Swapping side chains on a minibinder against a Bacteroidota cupin domain-containing protein

The target, a cupin domain-containing protein from Bacteroidota (possibly just one domain of it): MQTKNSNISNFPIGEENTLYQQYFSGKSWLAPLTKNKDLNVPMNNVTFEPGCRNNWHSHTGGQILIAVGGVGYYQERGKEAQRLELGDVVEIAPNIEHWHGAAPDSWFSHIAIECNPQTNNNKWLDPVSDEEYAEAVGKK

The starting design, a 67-residue minibinder: MARTFDELLEELERLYNPQGDKYIKQAYELLEANGNESNAEWLEKVVEAVERGDYEEFLELAGQYPI

The predicted pose of the binder on its target:
């Protein structure tokens, strides 16, 4: 039953995230979904174990998330967190500081679409502390 | 002389060591899937950091790649 498709979503879970692990609290997995470089629209499926979330960060070119399984949260700095479920779409504007990840009691998977990929960069900030995370998800 | 994206990607593949370089392996896989010539200037810096053994610079540069 516990496979790469543990019924989290219909998308592949991929390999454990090692490259970006220093910017995540908890375990996550990355699966590239696109292969045609001429289309210049990188898409990856990202899967988070329960409680896992990335650090505060921004994207200079923006990003689109499509929730494809489980329950997650998205929060922009200074705003209340948004609960994400299958089918929810988040449009993340350039340079907006935010984080996203799984709920404390659920796996979460989303597709990430990299906007403006020729100039886009991640800018990583501080971890989302256990206290910040609990506040964000506990008020729901 | 500027190396093309494809030349840089081949060099990154040669530099990766699966037992000790899982980070380089994942960088290679993401770039193989979606990278192109627009990444070449950045990838040259990545490859040069790996060639010098500057792992901290490699991880910092790699973290900038969108995900």

The site takes in the target's loop from Glu15 to Tyr23, neighbouring strand residues such as Pro32, Asn44 and Gln63, and the stretch from Glu114 to Trp124. The binder meets it mainly through helix 2, helix 4 and a short C-terminal tail. Nothing here is measured in a lab: the structures and the outcomes are all computer predictions. Each variant is built on, and compared with, the best design so far, which I call the reference.

1. L9P, L30D and Q64R together rank far worse. There is no reliable pose, so only the old contacts offer clues. Binder Leu30 in helix 2 rests against target Tyr20, and aspartate would put a charge on that aromatic surface. Proline may disrupt helix 1, while position 64 in helix 4 pairs its backbone with target Asn122. The three effects can't be separated.

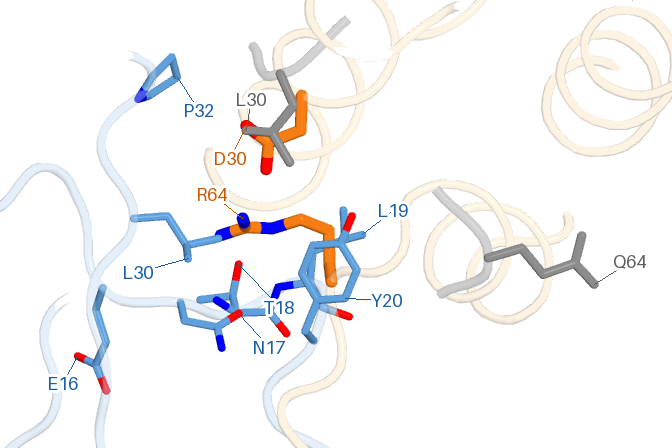
Q64R and L30D, laid onto the earlier pose near target Leu19, Tyr20 and Pro32, with old side chains gray, new ones orange and target residues blue. The close-ups each come from a single predicted structure, whose polar contacts are dashed; only those that persist from model to model count as bonds in the text.

2. With F58V, G63S and I67Y, predicted binding is sharply reduced, and the complex has no dependable pose. In the reference, binder Phe58 covers target Leu19, the Gly63 backbone hydrogen-bonds to target Asn122 and Trp124, and Ile67 nestles against target Tyr20, Leu30 and Asn44. Valine may be too short, serine may disturb a backbone geometry that suits glycine, and tyrosine may be too large.

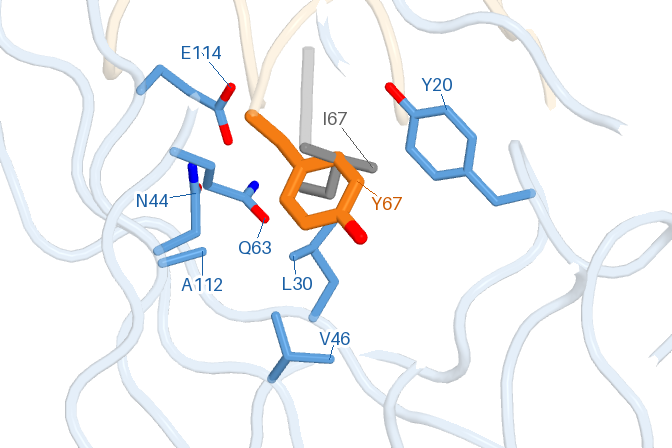
I67Y among target Tyr20, Leu30, Asn44 and Gln63.

3. The variant with L9F, K22Y and L30M ranks far worse. Binder Leu9 only grazes target Lys37, Lys22 in helix 2 lies against target Thr18, and Leu30 sits on target Tyr20. The new aromatic rings could crowd their surroundings, or flexible methionine could fit less snugly than leucine. With no trustworthy pose, these remain guesses.

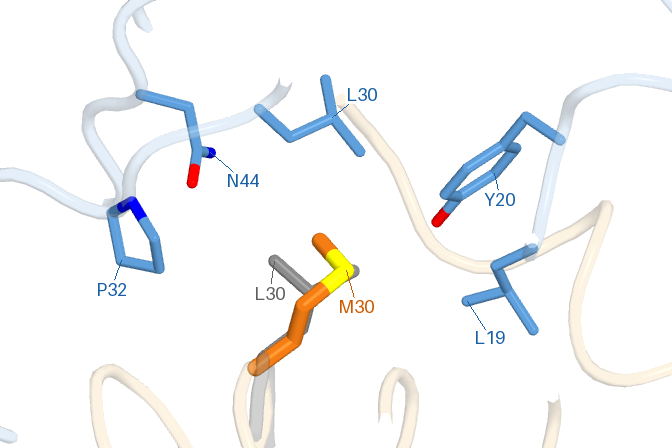
L30M beside target Leu19, Tyr20 and Pro32.

4. Combining Y23I, A27M and I67H leaves predicted binding greatly reduced, again without a well-defined pose. Isoleucine cannot make the hydrogen bond from binder Tyr23 to target Gln21, and methionine adds length where Ala27 meets target Leu19. Histidine brings a polar ring to the tail's contact with target Tyr20 and Leu30. Any of these could contribute.

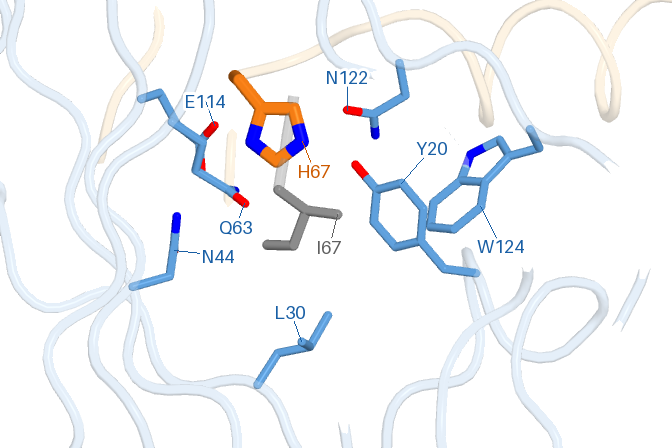
I67H, laid onto the earlier pose among target Tyr20, Leu30, Asn44 and Gln63.

5. E29R, Q64E and Y65F give a variant that ranks better. Binder Glu29 in helix 2 has no steady partner, whereas arginine forms a salt bridge with target Glu15. Binder positions 64 and 65 keep their backbone hydrogen bonds, both to target Asn122 and the latter also to Tyr20. Binder Asn34 moves its hydrogen bond from target Thr34 to Asn44. The salt bridge is a plausible cause, though it isn't tested alone. All three swaps enter the reference.

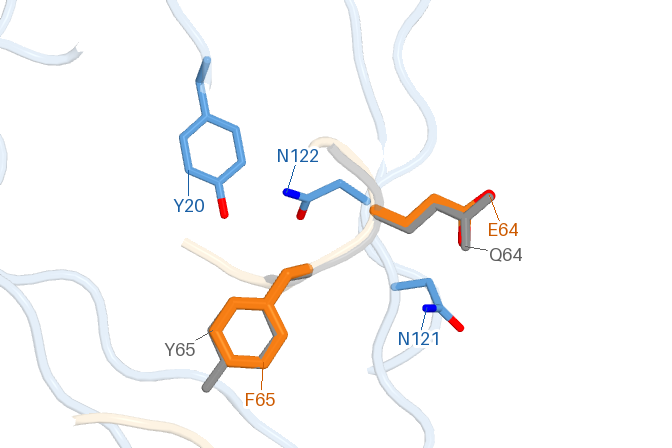
Q64E and Y65F next to target Tyr20, Asn121 and Asn122.

6. Next come R29Y, E32W and G35R, which rank far worse. Tyrosine gives up the salt bridge to target Glu15, and arginine, in the loop after helix 2, puts a positive charge close to target Lys37. Binder Tyr23 also loses hold of target Gln21. The new tryptophan does lean on target Lys35, and a few contacts appear elsewhere, but the less favorable charges probably outweigh them.

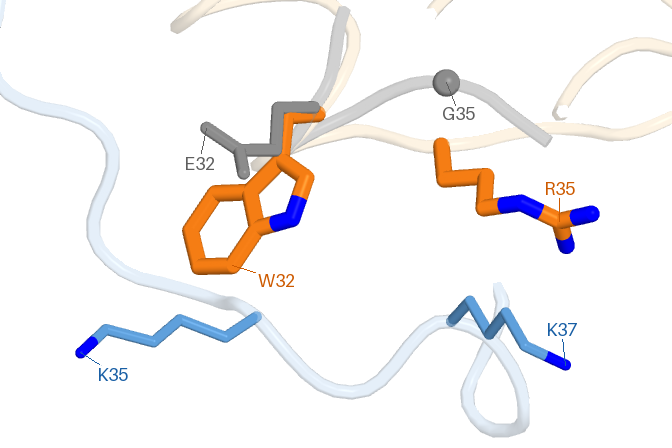
G35R and E32W near target Lys35 and Lys37.

7. Predicted binding is improved by P18E, K22T and Y23E. Binder Glu23 trades tyrosine's contacts with target Gln21 for a hydrogen bond to the Thr18 side of the loop, while still touching Thr18 and Leu19. Binder Thr22 only brushes Thr18, and Ile67 slips off target Asn44. Position 18 has no steady target contact either way, although removing proline might help helix 1. The credit can't be divided, and all three swaps are carried forward.

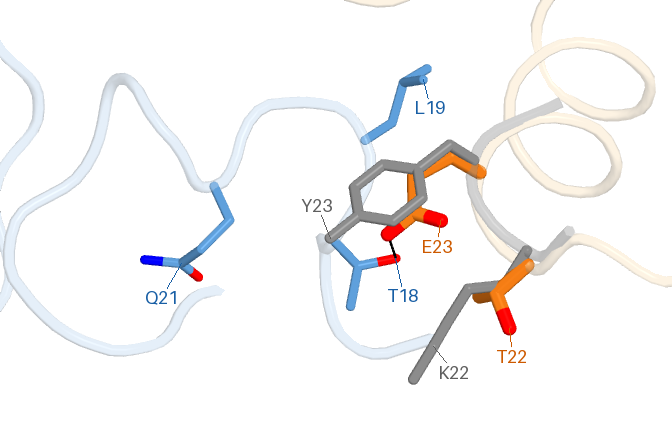
Y23E and K22T alongside target Thr18, Leu19 and Gln21.

8. F5W, L31I and A62G rank worse as a set. Binder Ala62 in helix 4 touches target Leu19 and hydrogen-bonds through its backbone to Tyr20, but glycine hardly reaches either. Positions 5 and 31 lose their faint contact with target Lys37. Binder Leu30 picks up packing, yet Glu23 and Gln26 no longer lie against Leu19, and Glu23 loses its bond to Thr18. A looser grip around Leu19 is a likely explanation.

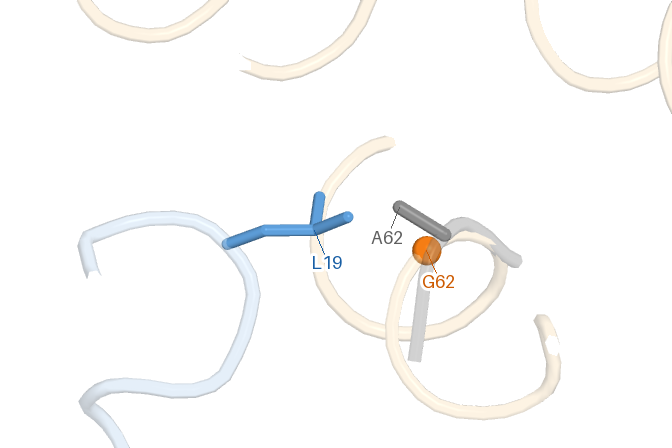
A62G beside target Leu19.

9. The swaps E32D, E64D and I67L reduce predicted binding. Locally, little looks amiss: binder Asp32 gains a backbone hydrogen bond to target Lys37, Asp64 still pairs with target Asn122, and Leu67 keeps isoleucine's contacts while adding target Asn44. The visible loss is the bond from binder Glu23 to target Thr18, so the contacts explain the result only weakly.

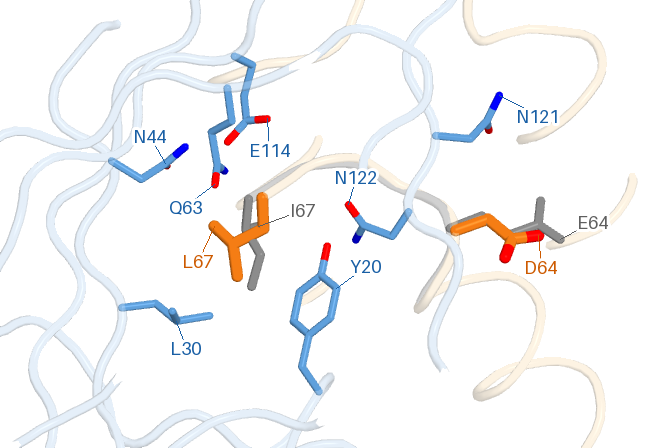
I67L and E64D with target Tyr20, Leu30, Asn44 and Asn122.

10. A variant carrying N34P, F58Y and E64D ranks far worse and yields no convincing pose. Binder Asn34, at the end of helix 2, sits against target Pro42 and hydrogen-bonds to Asn44. Proline lacks that side-chain amide and may distort the helix end. Tyrosine adds a hydroxyl to the ring covering target Leu19, and aspartate shortens the residue whose backbone pairs with Asn122. None is isolated.

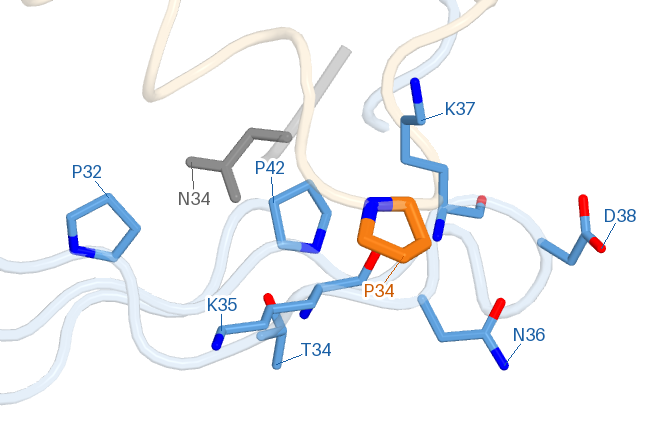
N34P, laid onto the earlier pose near target Pro32, Thr34 and Pro42.

11. P66L on its own ranks worse. Proline in the binder's tail lies against target Glu114 and Asn120, and leucine keeps both contacts and reaches Pro117 too. Binder Leu30 gains target Pro32, while Glu23 loses its bond to Thr18. Extra packing is evidently not enough. My inference is that proline's rigid ring helps hold the tail in shape.

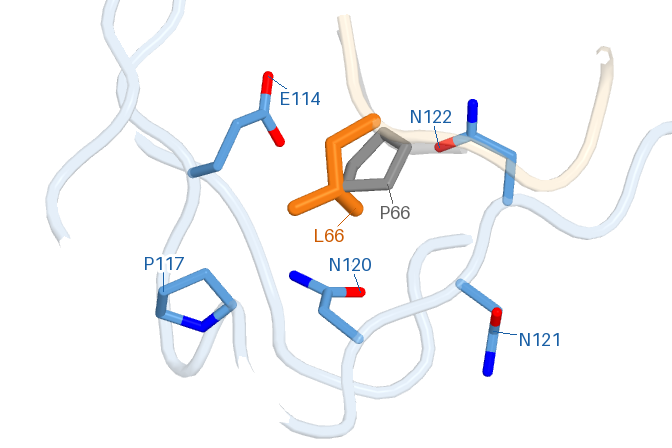
P66L against target Glu114, Pro117 and Asn120.

12. With A27L alone, predicted binding is improved. This helix 2 position touches target Leu19 before and after, and no new partner appears. The larger hydrophobic side chain presumably covers Leu19 more fully, burying more nonpolar surface. Binder Leu27 becomes part of the reference.

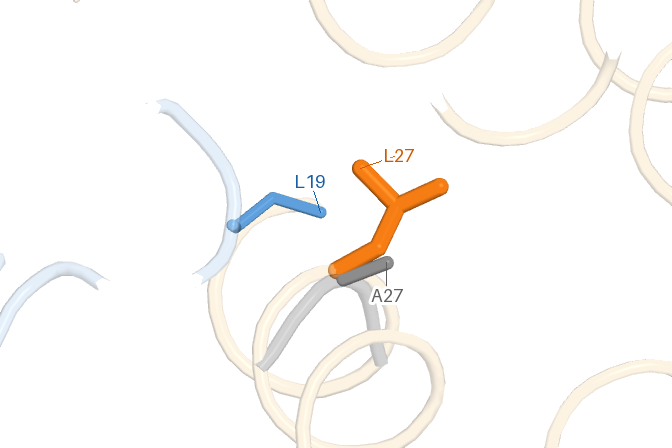
A27L next to target Leu19.

13. E56Q ranks about the same. Neither glutamate nor glutamine at this helix 4 position has a steady contact with the target, so removing the charge apparently matters little. The reference keeps Glu56.

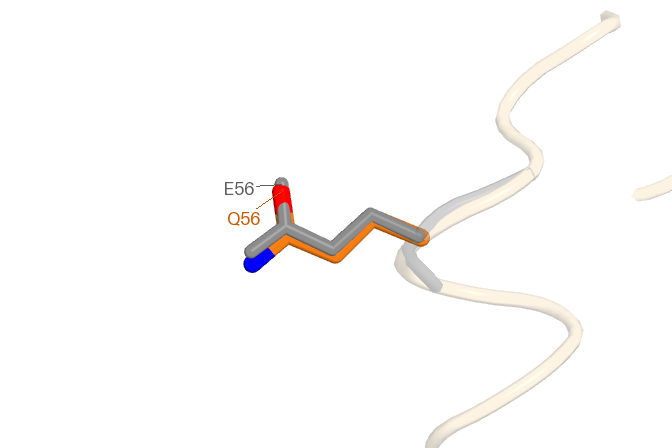
E56Q, with no target residue near enough to draw.

14. S38A, E48Q and E60D leave predicted binding essentially unchanged. Alanine in helix 3 still touches target Gln118 but lacks serine's hydrogen bond to its backbone, and binder Gly35 loses its backbone bond to target Lys37. Position 48 stays clear of the target, and position 60 just skims target Gln22 and Tyr23. The lost bonds seem dispensable, unless the swaps offset one another. None is kept.

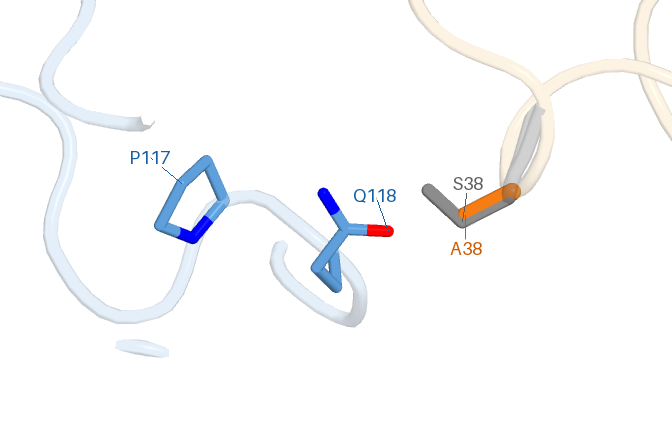
S38A by target Pro117 and Gln118.

15. Together, Q26I, L31Q and L59H rank far worse. Binder Gln26 in helix 2 hydrogen-bonds to the backbone of target Glu16, Thr18 and Leu19, and to the Thr18 side chain. Isoleucine retains only the packing against Leu19. The bond from binder Glu23 to Thr18 also goes, as do those from Gly63 and Phe65 to target Asn122. Losing the glutamine network is the obvious suspect, but polar replacements for Leu31 and Leu59, which scarcely contact the target, could also unsettle the binder's fold.

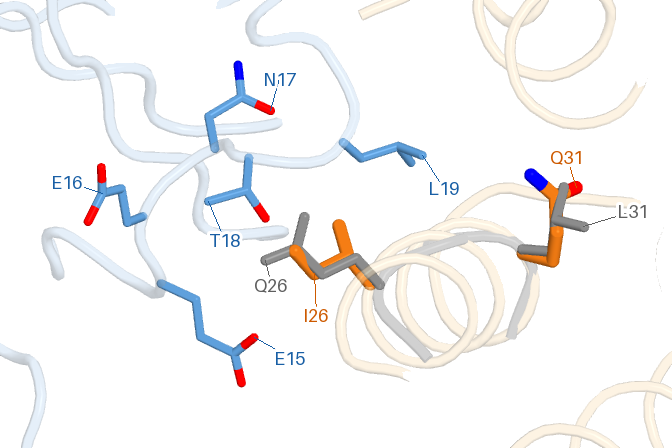
Q26I and L31Q, with the target loop from Glu15 to Leu19.

16. Taken singly, E32D makes no real difference to the ranking. Both acids at this helix 2 position make only glancing contact with target Lys37. That suggests the drop in variant 9 comes from E64D, I67L or the combination, although the reference has since gained Leu27. Glu32 stays.

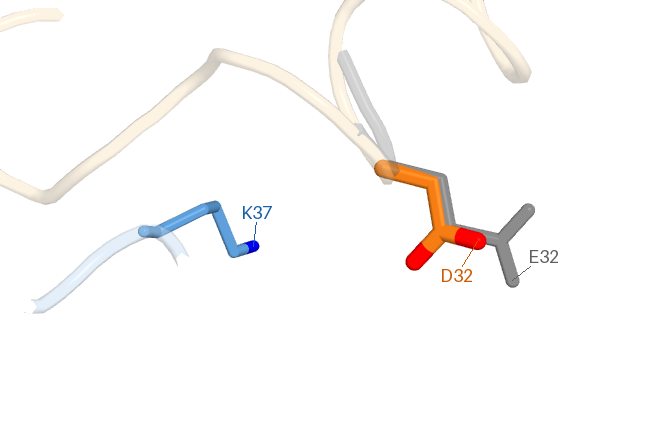
E32D near target Lys37.

17. N39L reduces predicted binding. Neither residue at this helix 3 position contacts the target steadily, so the effect looks indirect. Binder Phe5, Asn34 and Asn36 gain contacts with target Lys37, Thr34 and Pro117, respectively. Meanwhile, binder Gly35 loses its backbone bond to Lys37, and Gly63 and Phe65 lose theirs to target Asn122. Leucine may shift how the binder sits, loosening the C-terminal end.

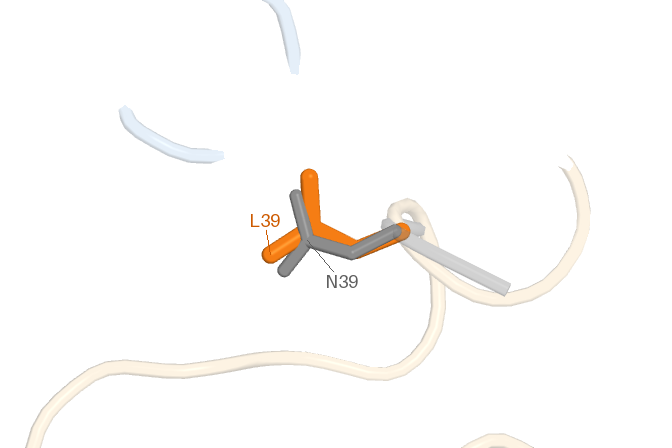
N39L, with no target residue close enough to show.

The best design overall is variant 12, which carries P18E, K22T, Y23E, A27L, E29R, Q64E and Y65F. It ranks far better than the start, and its interface is predicted with confidence.

Its sequence: MARTFDELLEELERLYNEQGDTEIKQLYRLLEANGNESNAEWLEKVVEAVERGDYEEFLELAGEFPI

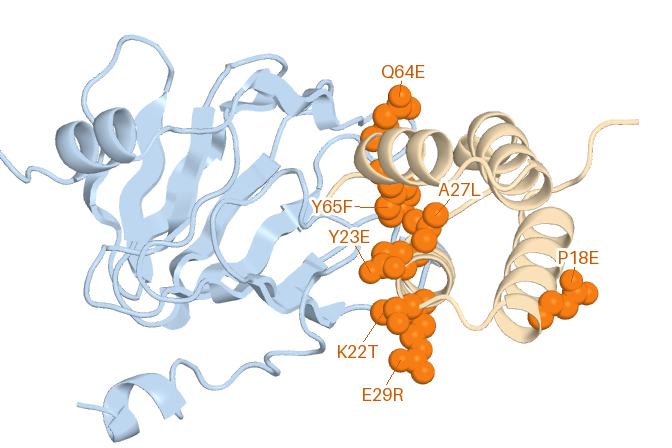
The whole final complex, with the target pale blue, the binder pale orange and the side chains that differ from the start as orange spheres.

So what does this target want? The predictions favor hydrophobic cover for target Leu19 and Tyr20, supplied by binder Leu27, Leu30, Phe58, Ala62 and Ile67. The cleanest evidence is at position 27, where leucine beats alanine. Around that patch they favor polar side chains matched to the target's loop: glutamine at binder position 26 for its backbone, glutamate at 23 for Thr18, and arginine at 29 for Glu15. Those three preferences are inferred from grouped swaps. Binder Ala33 and Asn34 extend the interface to target Pro32, Pro42 and Asn44.

At the C-terminal end, the favored arrangement has the backbone of binder residues 63 to 65 bonded to target Asn122, followed by proline at 66 and isoleucine at 67. Binder positions 32 and 56 tolerate the conservative swaps tried, as do 38, 48 and 60 as a group.

The predictions argue against leucine at binder positions 39 and 66. More tentatively, they disfavor a positive charge beside target Lys37, smaller side chains over Leu19, prolines added to helices, and rings at binder position 67. Added contacts alone are a poor guide, since several variants gain some and still rank worse while losing hydrogen bonds to target Thr18 or Asn122.